The starting design was an 84-residue helical minibinder against a single-stranded DNA-binding protein from Clostridium.

Target sequence: MNNVSLIGRITRDLELKDFNDGKGFYTKFTLAINRIQRKDSQPEADFINVLVWNTLAETMCKYLGKGSQIGLTGRLCSSSYIDKDGNKKYSMEVVAEDFKFLDKKKEIV

Starting binder: NKEERKKARAKELLEEFLFWANKELEKGYSPKLERTAKEIVHVLDEGDSLEAMMAAMKKIVRTHKHNKDPTAQRIMKEMKEVLQ

Computed backbone of the complex, before any changes:
Amino acid sequence: MNNVSLIGRITRDLELKDFNDGKGFYTKFTLAINRIQRKDSQPEADFINVLVWNTLAETMCKYLGKGSQIGLTGRLCSSSYIDKDGNKKYSMEVVAEDFKFLDKKKEIV
Amino acid sequence: NKEERKKARAKELLEEFLFWANKELEKGYSPKLERTAKEIVHVLDEGDSLEAMMAAMKKIVRTHKHNKDPTAQRIMKEMKEVLQ
């Protein structure tokens, strides 16, 4: 059983990347998830890396950007690779399955 | 030059395997394939490091050697040729 549900804020503008001569797409971003804290504590957030494939990536890049608040469901996936310095790197990302907008509606002001 | 052609070929093969893996993942969840697909993205995002791409191809060939899909087998055979 591997299932993740997150509510958080996108920390940078999204970039849609293509591969295999434009046949596939992905985007990666970091989601900031604020912990519930009293006002007297320092701001704390968890930063979760997210990977999104294909049609979902296209949709997210079209409608979301830095500062967007979303609900996200997916799976947690670990990986390892060799970086350009020859060091083995380990990473943990959520592979997204679905999302929902959580930004507030336009205000009457 | 020869290194640039080898780098371009490695990138091409990694992207082909990524696309194949994505199509297979649409048919059903495979943790092993999903991990491989994510690792390819990391390597591609690290820039054009031939060393990183060669390491990724070695791992793919080893990890998926028993996969009988004809497309996967073709791509891995071509990866082995670059790795020689």

Helix 2 lay across the target's strands, with binder K38 and H42 meeting target E93, and binder D45 forming salt bridges to target K17 and K28. Helix 1 covered the target's aromatic F19 and W53, while helix 3 reached target S80 and I82. Both chains have an F19, and mutations always refer to the binder. All structures and outcomes here come from computation, not from measurement.

## Variant 1: E46D

E46D was predicted to leave binding about the same, so the starting design remained the current lead. The shorter acid gave up packing and a hydrogen bond with target Y81. It instead touched target D83 and K84 and bonded to the K84 backbone. Those contacts may have offset the loss, despite the nearby negative charge of D83.

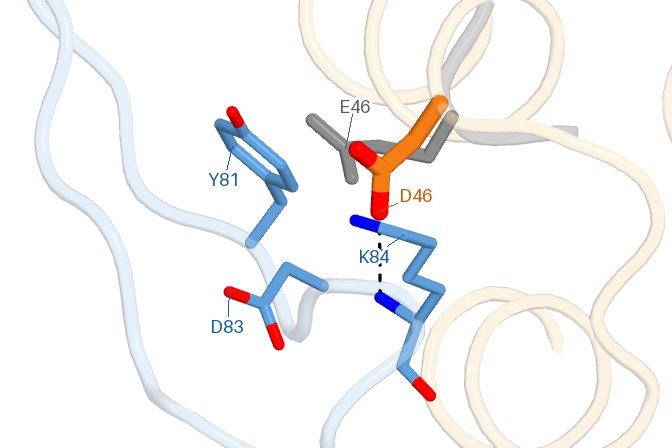
E46D beside target Y81, D83 and K84, with the old side chain gray, the new one orange and target residues blue. Dashes in these pictures mark polar contacts in a single prediction; the text counts only contacts that most of the models share.

## Variant 2: N22L

N22L was predicted to strengthen binding and became the current lead. On helix 1, asparagine had touched target W53 and hydrogen-bonded to target N54. Leucine lost that bond but lay against both target F19 and W53, plausibly a better match for two aromatic rings. Elsewhere, binder E46 picked up contacts with target D83 and the K84 backbone.

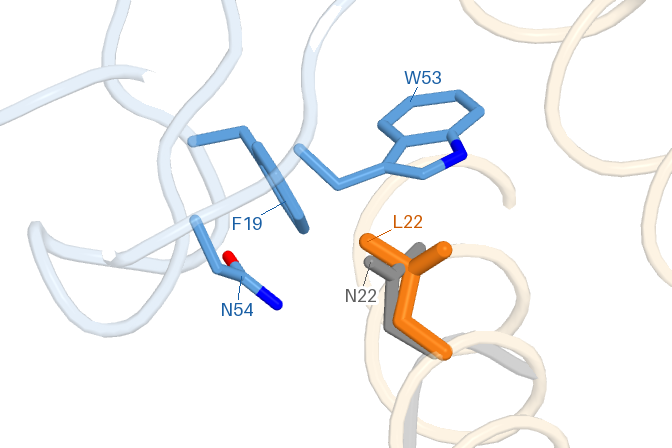
N22L with target F19, W53 and N54.

## Variant 3: E15M

Predicted binding weakened with E15M, which was dropped. Glutamate had rested against target F19 and N20 and hydrogen-bonded to the N20 backbone. Methionine kept only the contact with target F19, suggesting that the hold on the N20 loop mattered.

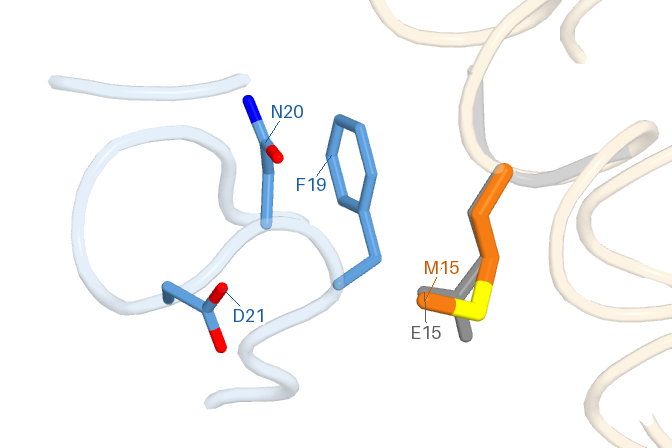
E15M near target F19, N20 and D21.

## Variant 4: F19N

F19N made little difference to predicted binding and was not kept. The binder's ring had touched target F19, N20 and K23, whereas asparagine reached only N20. Although the phenylalanine looked well engaged, its extra contacts apparently contributed little.

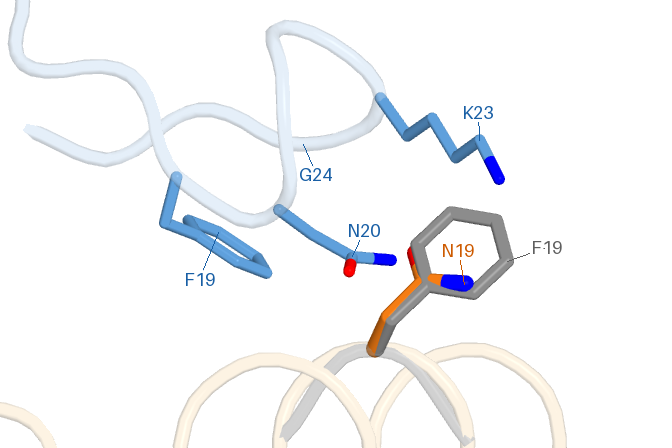
Binder F19N alongside target F19, N20, K23 and G24.

## Variant 5: L22E

L22E was predicted to weaken binding greatly, so leucine stayed. Glutamate still touched target W53 but lost target F19. A carboxylate is costly to pull away from water, and this aromatic patch probably offered little in return.

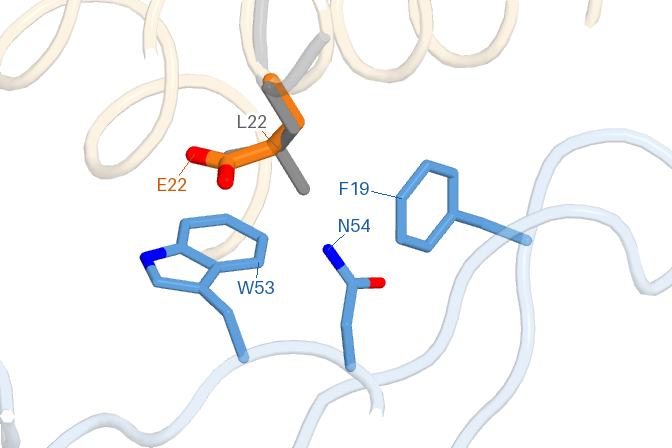
L22E facing target F19, W53 and N54.

## Variant 6: A10S

With A10S, predicted binding was essentially unchanged, and the current lead stood. Neither residue at this helix 1 position made lasting contact with the target. Farther away, binder E46 traded target D83 and K84 for a salt bridge to target K28, and binder V43 left target Y81, with no apparent net cost.

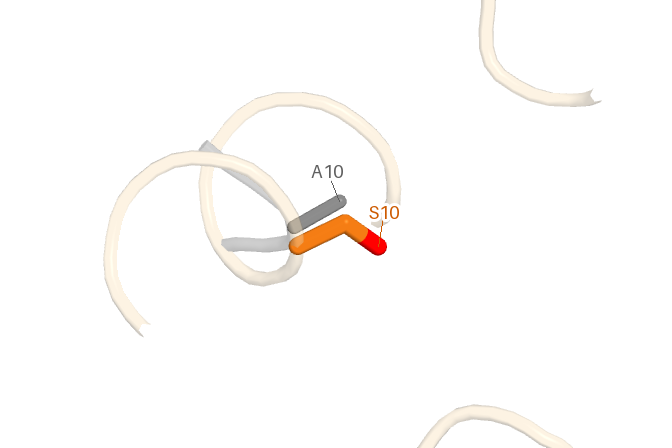
A10S, with no target residue close enough to be drawn.

## Variant 7: K59R

K59R weakened binding in the prediction and was set aside. Arginine preserved lysine's hydrogen bond to target S80 and added one to its backbone, but also brought its positive charge close to target K88. Repulsion is a plausible cause, since the accompanying shifts at binder V43 and E46 had been tolerated with A10S.

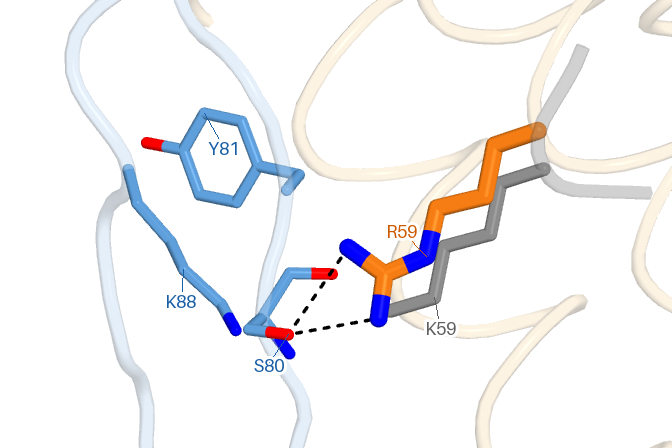
K59R next to target S80, Y81 and K88.

## Variant 8: R35P, E39Y and L44N

Together, R35P, E39Y and L44N were predicted to weaken binding, and none was kept. Proline only grazed target S79, where arginine had packed. Tyrosine touched target Y81 but gave up glutamate's contacts with target S79 and S80, including a backbone hydrogen bond. Asparagine gained a hydrogen bond to target Y26, while binder K59 lost its bond to S80. A looser grip on that strand or a proline within helix 2 could be responsible, but the effects cannot be separated.

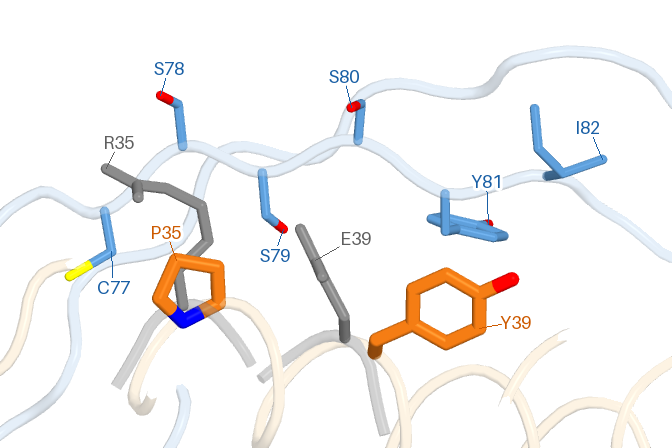
R35P and E39Y along the target stretch from C77 to I82.

## Variant 9: E15F

A large drop in predicted binding followed E15F, so glutamate remained. Like methionine, phenylalanine touched target F19 but lost both the packing and the backbone bond at target N20. Both results suggest that hydrophobic bulk could not replace this polar link, though the contacts do not explain why the ring cost more.

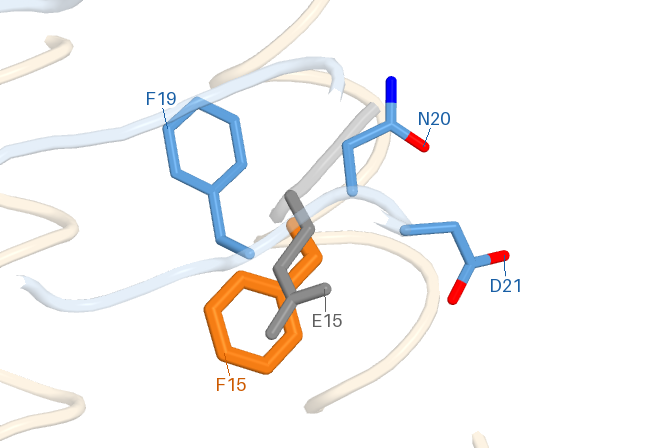
E15F with target F19, N20 and D21.

## Variant 10: E46H

E46H was predicted to weaken binding sharply and was discarded. In the current lead, glutamate touched target Y81 and D83 and hydrogen-bonded to Y81 and the target K84 backbone. Histidine merely brushed target K28 and Y81. Aspartate had been tolerated earlier, so an acid may find partners here that the ring cannot.

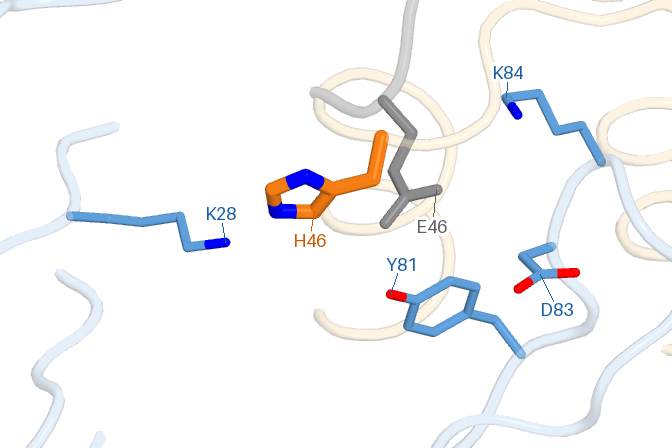
E46H among target K28, Y81, D83 and K84.

## Variant 11: A37P, E39Q and H42Y

Binding was predicted to be much weaker with A37P, E39Q and H42Y, and the current lead held. Proline still touched target W53, and glutamine kept the bond to the target S80 backbone while losing the packing around it. Tyrosine stayed against target Y81 but lacked histidine's hydrogen bonds to target S91 and E93. Those lost bonds and proline strain in helix 2 are both reasonable suspects, and neither was tested alone.

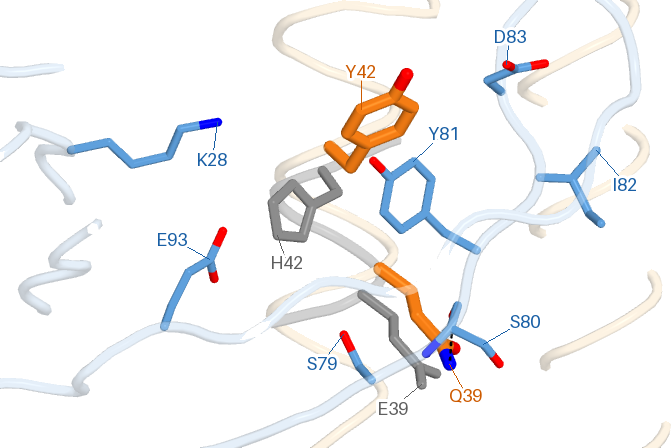
H42Y and E39Q with nearby target residues including S79, S80, Y81 and E93.

## Variant 12: D45Y

D45Y was predicted to weaken binding severely and was not adopted. Aspartate had paired with target K17 and K28 and hydrogen-bonded to target Y26. The variant could not be placed reliably, so tyrosine's contacts are unknown. Removing a compact negative charge from between two lysines is a likely explanation.

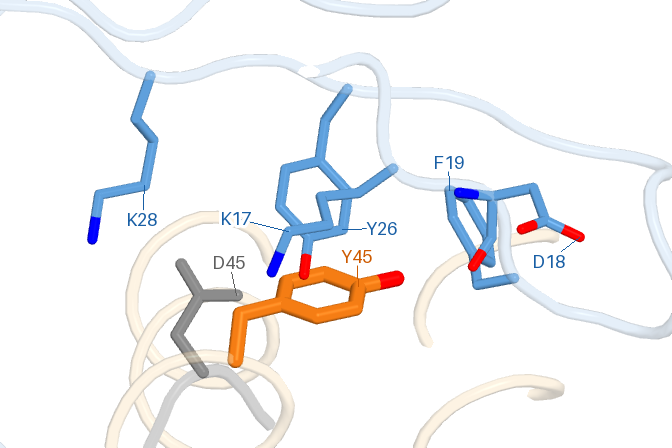
D45Y laid onto the earlier design's pose, near target K17, Y26 and K28.

## Variant 13: L22M

L22M greatly weakened predicted binding, leaving leucine in place. Methionine touched target F19 and W53 and even reached target N54. Binder E46 lost target D83 and K84, but that had also happened with A10S. The contacts do not account for so large a drop, though leucine's branched shape may matter beyond its hydrophobicity.

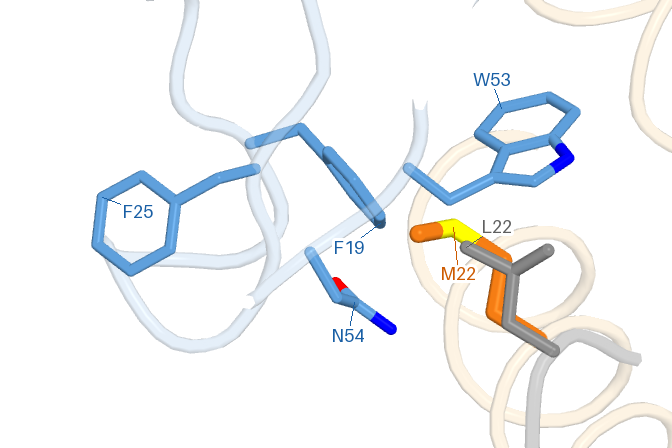
L22M beside target F19, F25, W53 and N54.

## Variant 14: K2L, L25M and A52P

The combination of K2L, L25M and A52P was predicted to strengthen binding, and all three entered the current lead. Binder positions 2 and 25 had no consistent target contact before or after. On helix 3, proline settled against target I82, D83 and K84, which alanine had only skimmed. Hydrogen bonds also appeared from binder Y29 to target R75 and from binder E34 to target W53. Proline is the most visible candidate, but no variant isolated it.

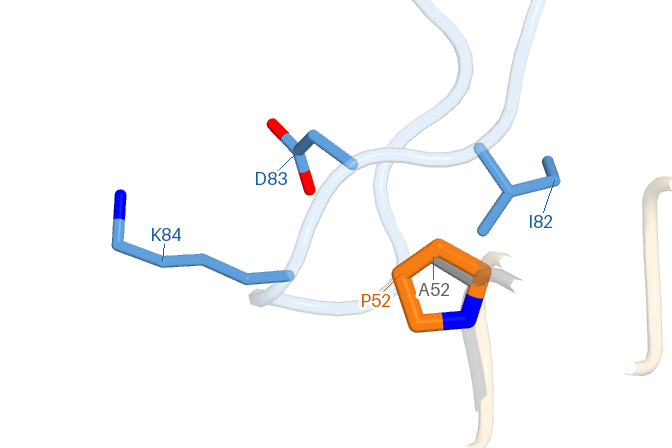
A52P with target I82, D83 and K84.

## Variant 15: K38V

Predicted binding strengthened with K38V, which was carried forward. Lysine had formed a salt bridge to target E93 and hydrogen bonds to target S79, S91 and the C77 backbone. Valine lost all of these while still packing against target L51, C77 and E93. Perhaps lysine's bonds had not repaid the cost of burying its charge. Binder E51 also gained contact with target I82.

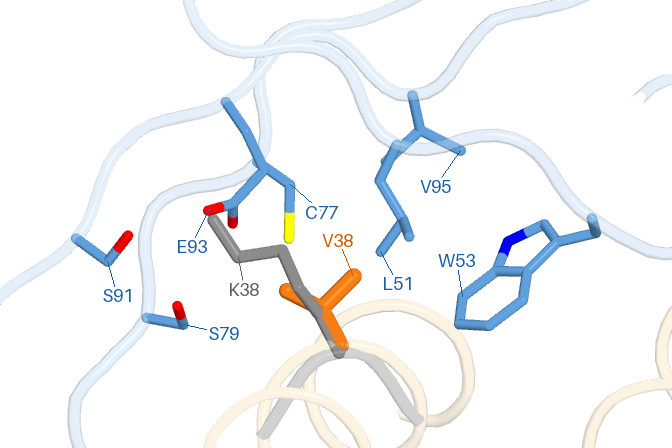
K38V among target residues including L51, C77, S79, S91 and E93.

## Variant 16: E16D, F19Y and E51A

E16D, F19Y and E51A together left predicted binding roughly level and were not retained. Binder position 16 still only grazed target N20, and tyrosine reproduced phenylalanine's contacts with target F19, N20 and K23. Alanine lost the contact with target I82. These positions seemed tolerant, although opposing effects could have cancelled.

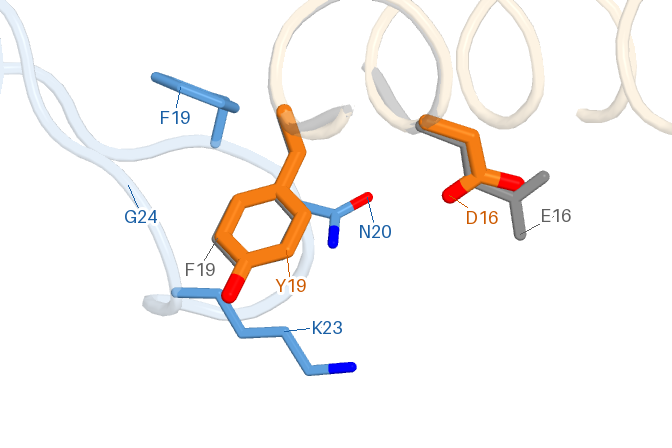
Binder F19Y and E16D near target F19, N20, K23 and G24.

## Variant 17: E51D

E51D was predicted to neither strengthen nor weaken binding appreciably, so the current lead stayed. The shorter acid no longer reached target I82, and binder L22 lost its contact with target F19. As with alanine, the link from binder position 51 to I82 appeared dispensable.

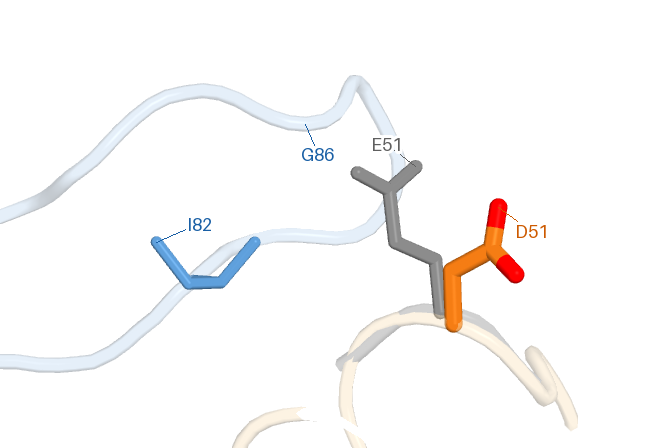
E51D beside target I82 and G86.

## What the target wants

The best design carried K2L, N22L, L25M, K38V and A52P. It had a confidently modelled interface and was predicted to bind far more strongly than the start.

Final binder: NLEERKKARAKELLEEFLFWALKEMEKGYSPKLERTAVEIVHVLDEGDSLEPMMAAMKKIVRTHKHNKDPTAQRIMKEMKEVLQ

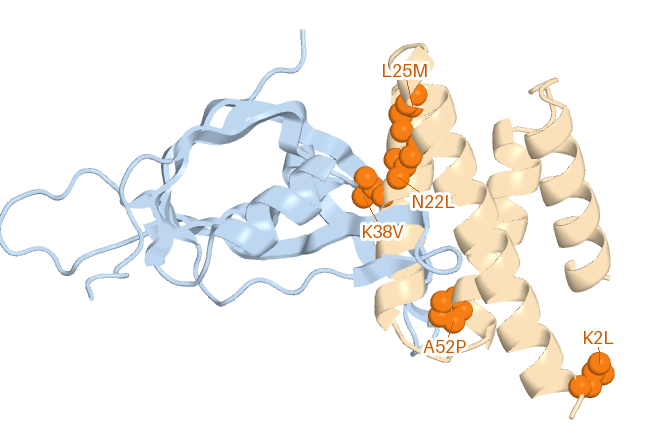
The final complex, with the target pale blue, the binder pale orange and side chains that differ from the start as orange spheres.

The predictions favored branched hydrophobic residues at two binder positions: leucine at 22, against target F19 and W53, and valine at 38, against target L51 and C77. Around these they favored keeping acids, with binder E15 holding the target N20 backbone, D45 between target K17 and K28, and glutamate or aspartate at 46 near target Y81 and K84. Binder P52 against target I82 to K84, and binder H42 bonded to target S91 and E93, were supported only by combined mutations. Binder positions 10, 19 and 51 tolerated what was tried.

The predictions disfavored methionine or phenylalanine at binder position 15, glutamate or methionine at 22, tyrosine at 45, histidine at 46, and arginine at 59 near target K88. Both combinations that put a proline in helix 2 and replaced binder E39 also weakened predicted binding, so those changes deserve caution.